# A nanobody interface on a Holdemania PTS transporter subunit

## The starting complex

The starting design was a 116-residue nanobody (VHH) that sat with its CDR loops against a helical face of the target and its framework against an adjoining loop. The target was the PTS N-acetylglucosamine transporter subunit IIBC from Holdemania, possibly a single domain of it. All structures and effects described here came from computation, with mutants judged by interface scores rather than by experiment.

Target sequence: MRKFLIATHGTLASGIQNALRIITGEIDRVMVIDAFAGPENPVNQIQIYFDQLNDQDEVIILTDLPGGSVNQMLIRYVKRPQTHLVSGVNLSLVLALILDPGEMDTCSLIRQAIPEARQQMLYINEKVEQMSAELNAFF

Starting nanobody: EVQLVESGGGLVQAGGSLRLSCAASGSTVKDSSVGWYRQAPGKQRVVVASITIDGYIDYSNSVKGRFTISRDNAKNTVYLQMNSLKPEDTAVYYCWLKAPFRPAYWGQGTQVTVSS

Predicted complex (target, then binder):
């Protein structure tokens, strides 16, 4: 089964999970670690997550900052078969990944999802001005 | 509704060439990720080549240097030029297109058979 682990400094991971639940209605495949948000040791939380996986499970790990402490705790798990680590998580990236019904292999899916998610970072004021200028050009 | 129509498959001798075409409607090739997968008999569907939404081109190792993916945005069409074909390239070839926040759409597939 393709599963998702979102691991971030603070409650960003839980916030993304909550938004996913609202948008998609069901997030059974998504687990979160809000590192340093409570008394629990993030290293232990990560270990417990991986200890509970089936050997056939494929995991996409999504972290906040490349090279940050959370990302460093997770790097060693890329040795596990069918385990992928992606940094720079946002809502658009998770949506681009989770909406695939399993028809695309995970490496190819990740390669497509990253530029797709980047393209969603838009300065909307400029887009609105462009649309208004195009409409006014007809009149 | 997105529709993808592949053409150009067929039977070819080893060492020969084929050009596959994938005509898209209902979505724009320019604003999408596009690519080709193939499925050999009894095997899983595997990646052949892709163009990401930002224009990066990638190939599987088994086809690098022999296959070329391209697109014609004016004709809304994706191509796969296949040179130096080998019997192991025998498969059904599927075109796919992925727009933001949508699952990939797939064509019906076109059979490529490479005889020794």
């Amino acid at each position: 089964m393709r599963k998702f682990l979102i691991a971030t400094h603070g409650t960003l991971a839980s916030g993304i999970q909550n938004a996913l639940r609202i948008i998609t209605g069901e997030i059974d495949r998504v687990m979160v670690i809000d590192a340093f948000a409570g008394p629990e040791n993030p290293v232990n939380q990560i270990q417990i997550y991986f200890d509970q996986l089936n050997d056939q499970d494929e995991v996409i790990i999504l972290t906040d900052l490349p090279g940050g402490s959370v990302n460093q705790m997770l790097i060693r798990y890329v040795k596990r078969p069918q385990t992928h680590l992606v940094s720079g998580v946002n809502l658009s990236l998770v949506l681009a990944l989770i909406l695939d019904p399993g028809e695309m292999d995970t490496c190819s899916l990740i390669r497509q999802a990253i530029p797709e998610a980047r393209q969603q970072m838009l300065y909307i004021n400029e887009k609105v001005e462009q649309m208004s200028a195009e409409l006014n050009a007809f009149f | 509704e997105v529709q993808l129509v592949e053409s150009g498959g067929g039977l070819v001798q080893a060492g020969g060439s084929l050009r596959l075409s994938c005509a898209a409607s209902g979505s724009t090739v320019k604003d999408s990720s596009v690519g080709w997968y193939r499925q050999a008999p009894g095997k899983q569907r595997v990646v052949v080549a892709s163009i990401t939404i930002d224009g990066y081109i990638d190939y599987s190792n088994s086809v690098k240097g022999r296959f070329t993916i391209s697109r014609d945005n004016a004709k809304n069409t994706v191509y796969l030029q296949m040179n130096s074909l080998k019997p192991e390239d025998t498969a059904v070839y599927y075109c796919w297109l992925k727009a933001p926040f949508r699952p990939a759409y797939w064509g019906q597939g076109t059979q490529v058979t490479v005889s020794s």

Residues were numbered sequentially along each chain, without an antibody numbering scheme. In CDR1, Ser33 hydrogen-bonded to target Gln112. In CDR2, Thr52, Ile53 and Asp54 gathered around target Pro115, while Asp54 and Asp58 formed salt bridges with target Arg118 and Arg111, respectively. In CDR3, Trp96 lay against target Met104 and Gln112, Lys98 paired with target Glu116, and Phe101 rested on target Ser92, Leu95 and Gln120. Framework residues Tyr37 and Trp106 held the target loop from Glu103 to Asp105.

Each mutant was made from, and compared with, the best design up to that point, termed the current lead. All substitutions were in the nanobody.

## The surface around target Gln112

The first mutant combined Ser33→Tyr in CDR1, Ile51→Leu in CDR2 and Pro100→Asn in CDR3, and was predicted to bind far worse. Ser33 had bonded to target Gln112, Ile51 had grazed the same residue, and Pro100 had lain against target Glu116. The mutant could not be placed reliably on the target. An aromatic ring may have been too large for the serine's site, although the substitutions could not be separated.

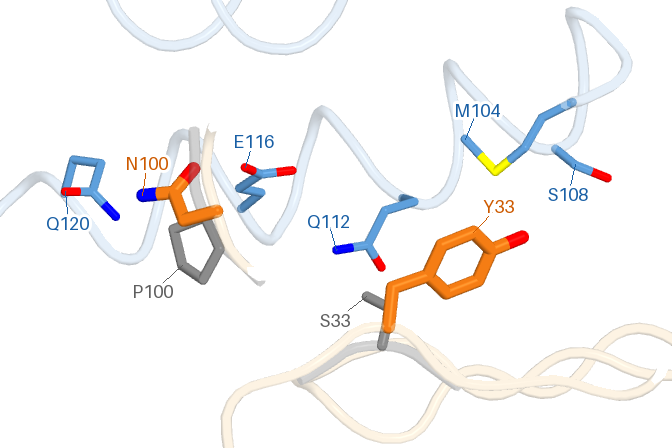
Ser33→Tyr and Pro100→Asn near target Gln112, Glu116 and Gln120, with old side chains in gray, new ones in orange and target residues in blue. Each close-up shows one of several predicted models, with close polar atoms joined by dashes; some don't hold up in repeat predictions, and the text doesn't count them.

Ser33→Lys, together with Ser50→Arg and Ile51→Val in CDR2, was far inferior by the score. Ser50, like Ile51, had only brushed target Gln112, and no dependable binding mode emerged after the changes. Long cationic side chains may have crowded this area or been repelled by target Arg111. The starting design remained the current lead.

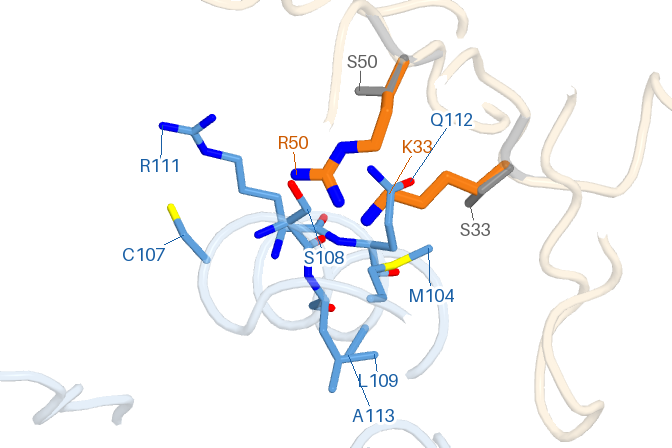
Ser50→Arg and Ser33→Lys, laid onto the earlier design's pose, near target Ser108, Arg111 and Gln112.

Thr52→Tyr in CDR2 with Pro100→Val in CDR3 was predicted to bind better. Threonine had reached only target Pro115, whereas tyrosine also covered Arg111 and Gln112, as suits a broad ring lying over long polar side chains. Valine retained the proline's contact with target Glu116. Target Gln112 lost its contacts with Ser33 and Trp96 but gained Lys98 as a partner. The wider coverage plausibly helped, though valine may have shared the credit. Both substitutions were carried forward.

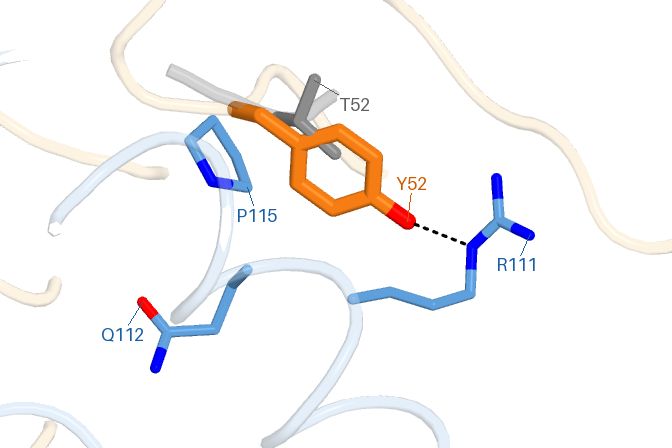
Thr52→Tyr beside target Arg111, Gln112 and Pro115.

The single CDR2 substitution Tyr56→Gly was superior by the score. Neither residue made a persistent contact with the target, and the salt bridge from Asp58 to target Arg111 was lost, so the contacts did not explain the gain. Glycine may have let the loop adopt a more comfortable backbone conformation. This mutant became the current lead.

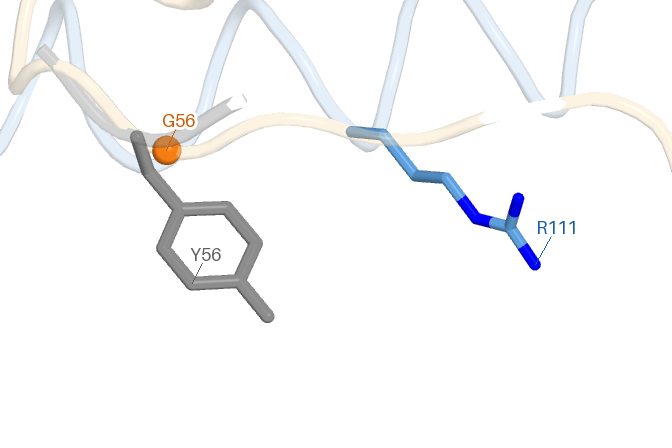
Tyr56→Gly, shown with target Arg111.

A mutant carrying Ser33→Trp, Ile53→Thr in CDR2 and Ala99→Val in CDR3 was predicted to bind much worse. In the current lead, Ile53 spanned target Pro115, Glu116 and Gln119, while Ser33 and Ala99 lay just within reach of target Gln112 and Glu116, respectively. The mutant had no credible modelled placement. Bulk at position 33 was again a suspect, but so was the loss of nonpolar surface at 53.

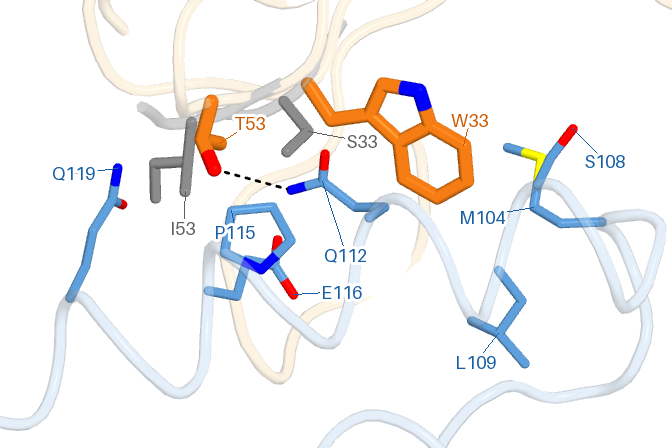
Ile53→Thr and Ser33→Trp near target Gln112, Pro115, Glu116 and Gln119.

## CDR2 and CDR3 along the helical face

Tyr52→Leu, made with the CDR3 substitutions Lys98→Thr and Val100→Asn, was expected to hurt binding. Leucine kept contact with target Gln112 and Pro115 but fell short of Arg111. Threonine, short and uncharged, gave up the lysine's salt bridge with target Glu116, and asparagine only skimmed the glutamate on which valine had rested. A hydrogen bond that Tyr37 made to target Ser108 in the current lead also disappeared. Any of these losses could have contributed.

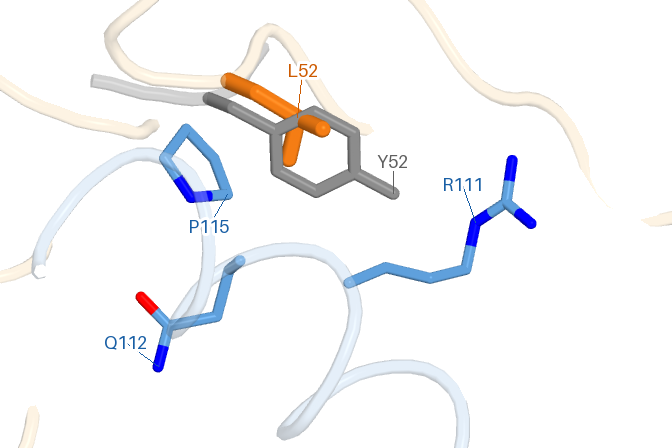
Tyr52→Leu beside target Arg111, Gln112 and Pro115.

The CDR2 pair Ser50→Asn and Ile53→Leu was inferior by the score. Asparagine formed a hydrogen bond to target Ser108 where serine had held no lasting contact, framework Val47 met target Asp105, and Asp58 regained its salt bridge. However, leucine lost the isoleucine's contact with target Gln119, and Tyr52 left target Pro115. The altered packing apparently outweighed the added contacts.

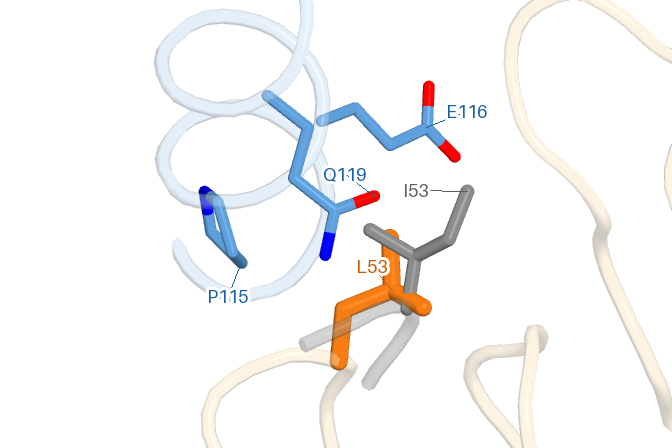
Ile53→Leu against target Pro115, Glu116 and Gln119.

Combining Asp54→Val and Asp58→Trp in CDR2 with Val100→Leu gave a mutant predicted to bind far worse. Asp54 had lain on target Pro115, Asp58 had been marginally in touch with target Arg111, and Val100 had rested on target Glu116. No trustworthy complex was obtained. Removing acidic groups from beside the target's arginines may have been costly, as may the added bulk.

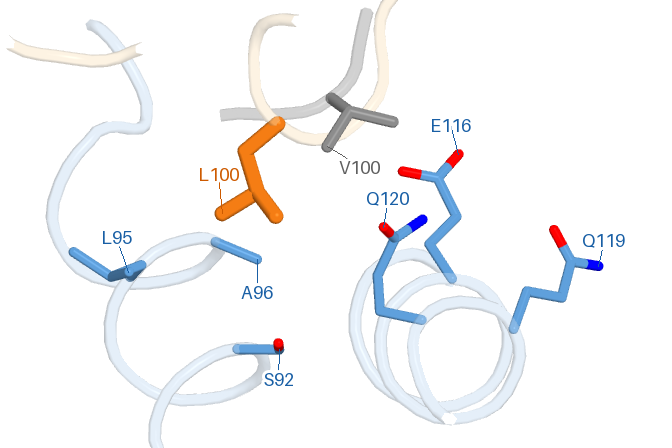
Val100→Leu near target Leu95, Glu116, Gln119 and Gln120.

Ala99→Gly alone left the score essentially unchanged. Both residues made only glancing contact with target Glu116, suggesting that the methyl group contributed little directly. Lys98 gained a hydrogen bond to the backbone of target Ala96 without evident benefit, and the substitution was not retained.

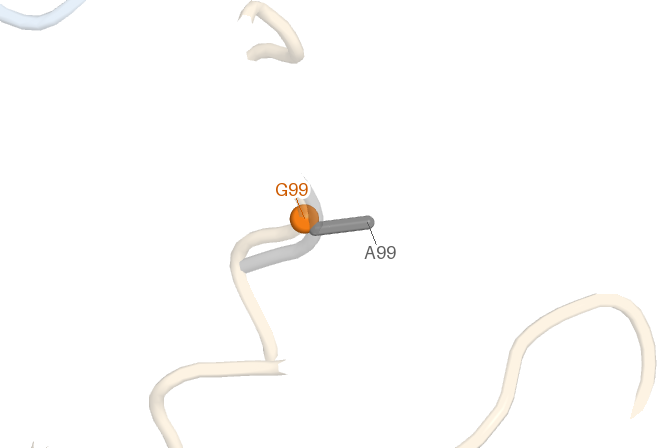
Ala99→Gly, with no target residue close enough to be drawn.

Ile53→Leu with Phe101→Thr in CDR3 was predicted to bind about as well as the current lead. Here leucine kept all of the isoleucine's partners. Threonine lost the ring's packing against target Ser92, Leu95 and Gln120, but preserved the backbone hydrogen bond to target Glu116, which needs no particular side chain. Asp58 recovered its salt bridge, while Tyr37 parted from target Ser108 and Tyr52 from target Pro115. The ring thus seemed dispensable in this setting, although the mutant was not adopted.

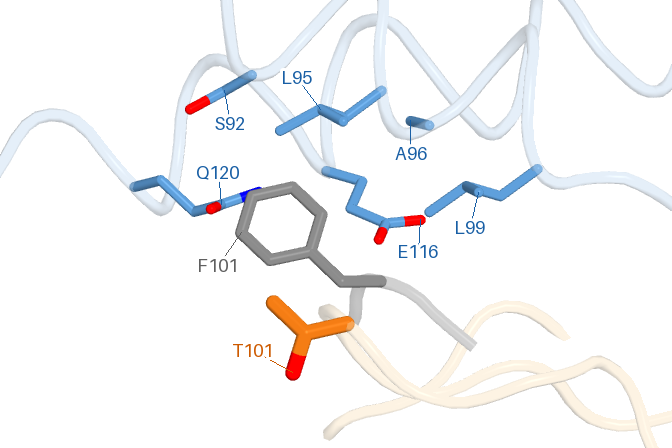
Phe101→Thr near target Ser92, Leu95, Glu116 and Gln120.

On its own, Ile53→Leu was expected to hurt binding. Leucine still lay against target Glu116 and Gln119, and added a backbone hydrogen bond to the latter, but it no longer touched Pro115. The Asp58 salt bridge returned without compensating. Because the two side chains are isomers, branching close to the backbone probably suited this site better, though the preceding mutant showed that the penalty depended on context.

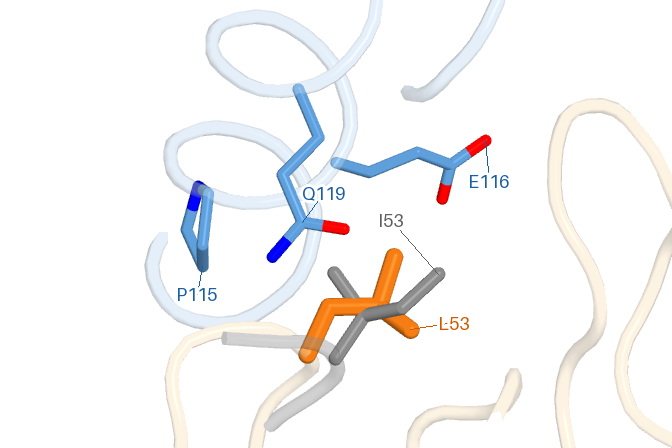
Ile53→Leu beside target Pro115, Glu116 and Gln119.

Pairing Ala99→Gly with Phe101→Thr proved far inferior by the score. Glycine stayed at the fringe of target Glu116, and threonine again kept the backbone hydrogen bond while losing the ring's packing. Tyr37 gained contact with target Met104 but lost its bond to Ser108. Each substitution had been tolerated in another mutant, and the contacts did not account for so large a drop. Perhaps CDR3 could not accommodate both extra flexibility and the loss of its aromatic support.

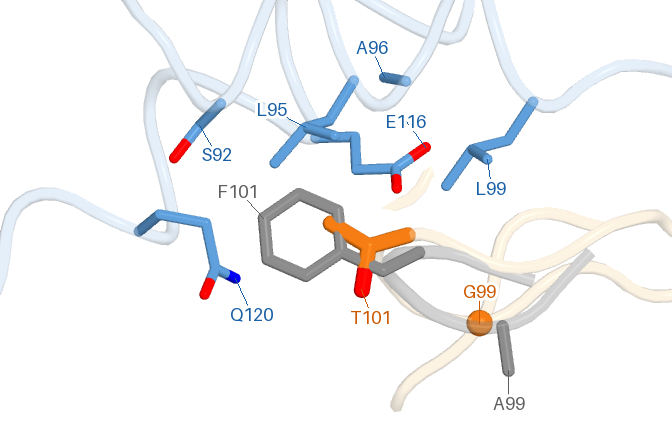
Phe101→Thr and Ala99→Gly near target Ser92, Leu95, Glu116 and Gln120.

The mutant with Ile53→Leu and Ala99→Gly was predicted to bind worse. Leucine retained target Glu116 and Gln119, but both it and Tyr52 lost target Pro115. Glycine remained peripheral, and Asp58 again paired with target Arg111. Given the results for each substitution alone, leucine was the likelier cause.

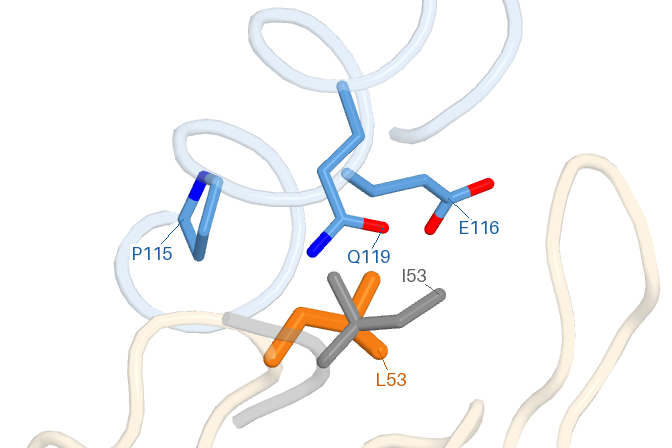
Ile53→Leu, shown with target Pro115, Glu116 and Gln119.

Ser33→Met with Val100→Tyr was expected to hurt binding severely. Larger residues replaced a serine at the edge of target Gln112 and a valine lying on target Glu116, and the nanobody found no well-defined position. Every enlargement of Ser33 had ended this way, which suggested limited room, although none had been tested alone.

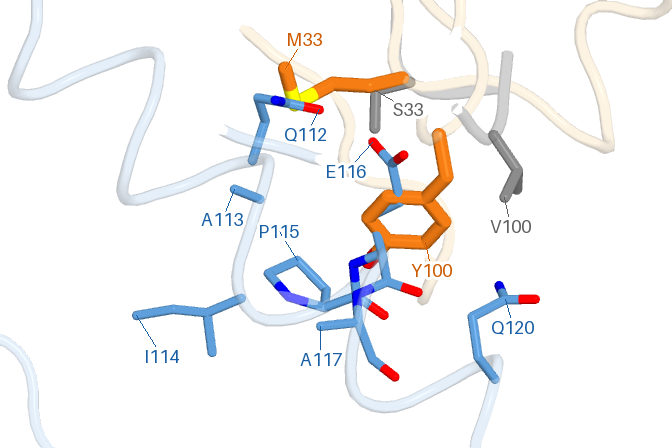
Val100→Tyr and Ser33→Met, laid onto the earlier design's pose, near target Gln112, Glu116 and Gln120.

Asp54→Glu, Lys98→Trp and Phe101→Trp together were much inferior by the score. The original residues had contacted target Pro115, target Gln112 and Glu116, and the target patch around Leu95, respectively. The mutant's placement was too uncertain to assign new contacts. Tryptophan could not reproduce the lysine's charge pairing with Glu116, and the larger rings may also have crowded CDR3. The current lead was unchanged.

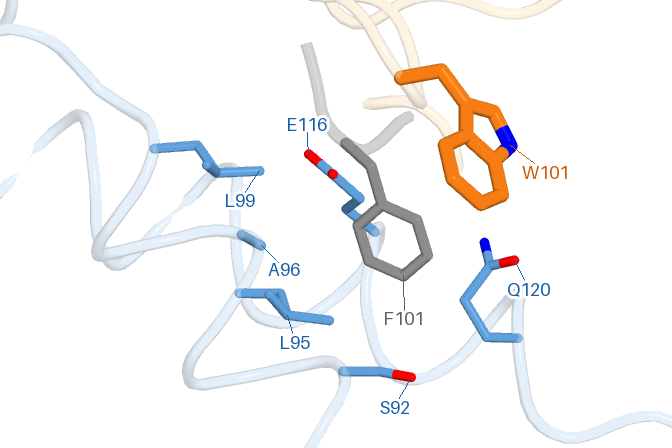
Phe101→Trp, laid onto the earlier design's pose, near target Ser92, Leu95, Glu116 and Gln120.

## The region around target Met104 and Ser108

The CDR3 substitutions Phe101→Thr and Ala104→Leu made no appreciable difference to the score. Threonine kept the backbone bond to target Glu116 and touched Gln120, while leucine packed against target Glu103 and Met104, where alanine had scarcely reached the methionine. Tyr37 bonded to the backbone of target Asp105, Val47 met the same residue, and the Asp58 salt bridge returned. Against this, Tyr37 lost target Ser108 and Tyr52 lost target Pro115. Gains and losses seemed to cancel, and the mutant was not kept.

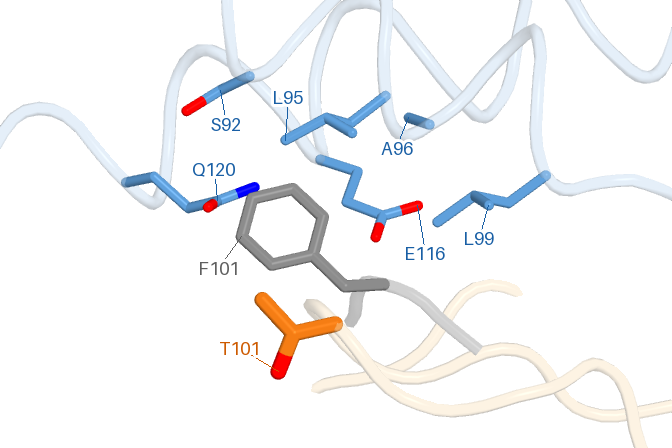
Phe101→Thr, shown with target Ser92, Leu95, Glu116 and Gln120.

Ser50→Asn, combined with Phe101→Thr and Ala104→Leu, was predicted to bind better. Asparagine again hydrogen-bonded to target Ser108, and this time Tyr37 kept its own bond there. Thr101 held target Glu116 and Gln120, and Leu104 made a nonpolar contact with target Met104. The gains at target Asp105 and Arg111 recurred, although Tyr52 lost target Pro115 and Ile53 lost target Glu116. Since only Asn50 distinguished this mutant from the preceding one, it accounted for the improvement in this background, probably because its amide reached a hydroxyl that serine could not. The whole mutant became the current lead.

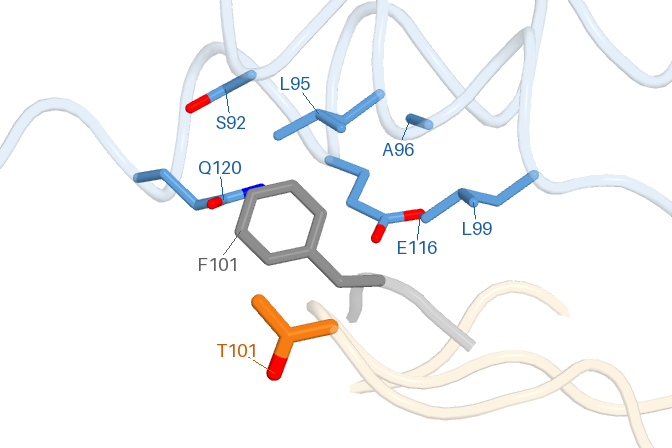
Phe101→Thr beside target Leu95, Glu116 and Gln120.

Asn50→Gln with Tyr52→Ser was predicted to bind far worse. Asn50 had bonded to target Ser108 and Tyr52 had covered target Arg111 and Gln112, but the mutant yielded no convincing complex. The longer amide may have overshot its partner, and serine offered little of the ring's surface. Neither substitution was retained.

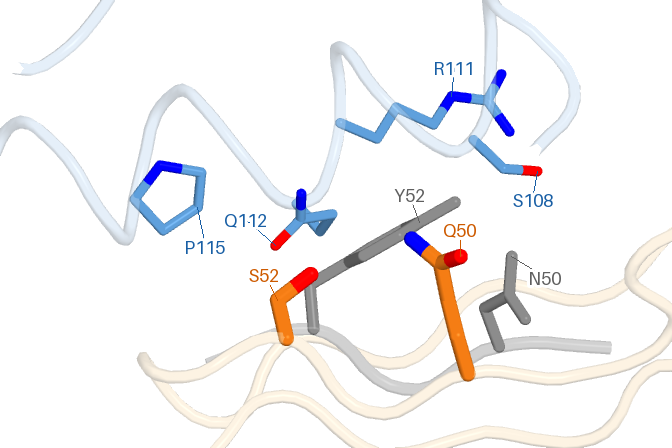
Tyr52→Ser and Asn50→Gln near target Ser108, Arg111, Gln112 and Pro115.

## The resulting interface

The best design overall carried Ser50→Asn, Thr52→Tyr, Tyr56→Gly, Pro100→Val, Phe101→Thr and Ala104→Leu. It was predicted to bind far better than the starting nanobody, although its modelled interface was only moderately confident.

Final nanobody: EVQLVESGGGLVQAGGSLRLSCAASGSTVKDSSVGWYRQAPGKQRVVVANIYIDGGIDYSNSVKGRFTISRDNAKNTVYLQMNSLKPEDTAVYYCWLKAVTRPLYWGQGTQVTVSS

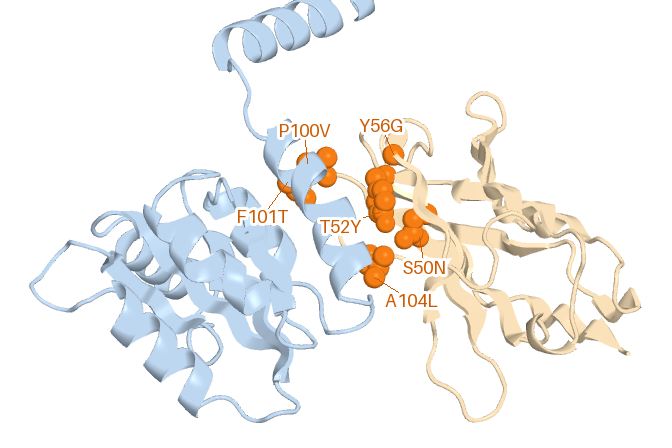
The whole final complex, with the target in pale blue, the nanobody in pale orange and the side chains that differ from the start as orange spheres.

On the helical face, the predictions favored a short amide at nanobody position 50 for target Ser108, an aromatic ring at 52 over target Arg111 and Gln112, and isoleucine at 53 beside target Gln119. Target Glu116 was served by the positive charge of Lys98, the compact nonpolar Val100 and the backbone of residue 101, where threonine could suffice. Glycine was preferred to tyrosine at 56, away from direct contact. Asp54 lay on target Pro115 and Asp58 paired with target Arg111, although that salt bridge did not track the outcomes. The target loop from Glu103 to Asp105 was held by the aromatic and nonpolar residues Tyr37, Val47, Trp96, Leu104 and Trp106, of which only position 104 was varied.

The predictions disfavored leucine at 53 in most settings, and glycine at 99 together with threonine at 101. On the weaker evidence of combined substitutions, they also argued against enlarging Ser33, placing long side chains at 50, shrinking Tyr52, or removing the charges of Asp54, Asp58 and Lys98.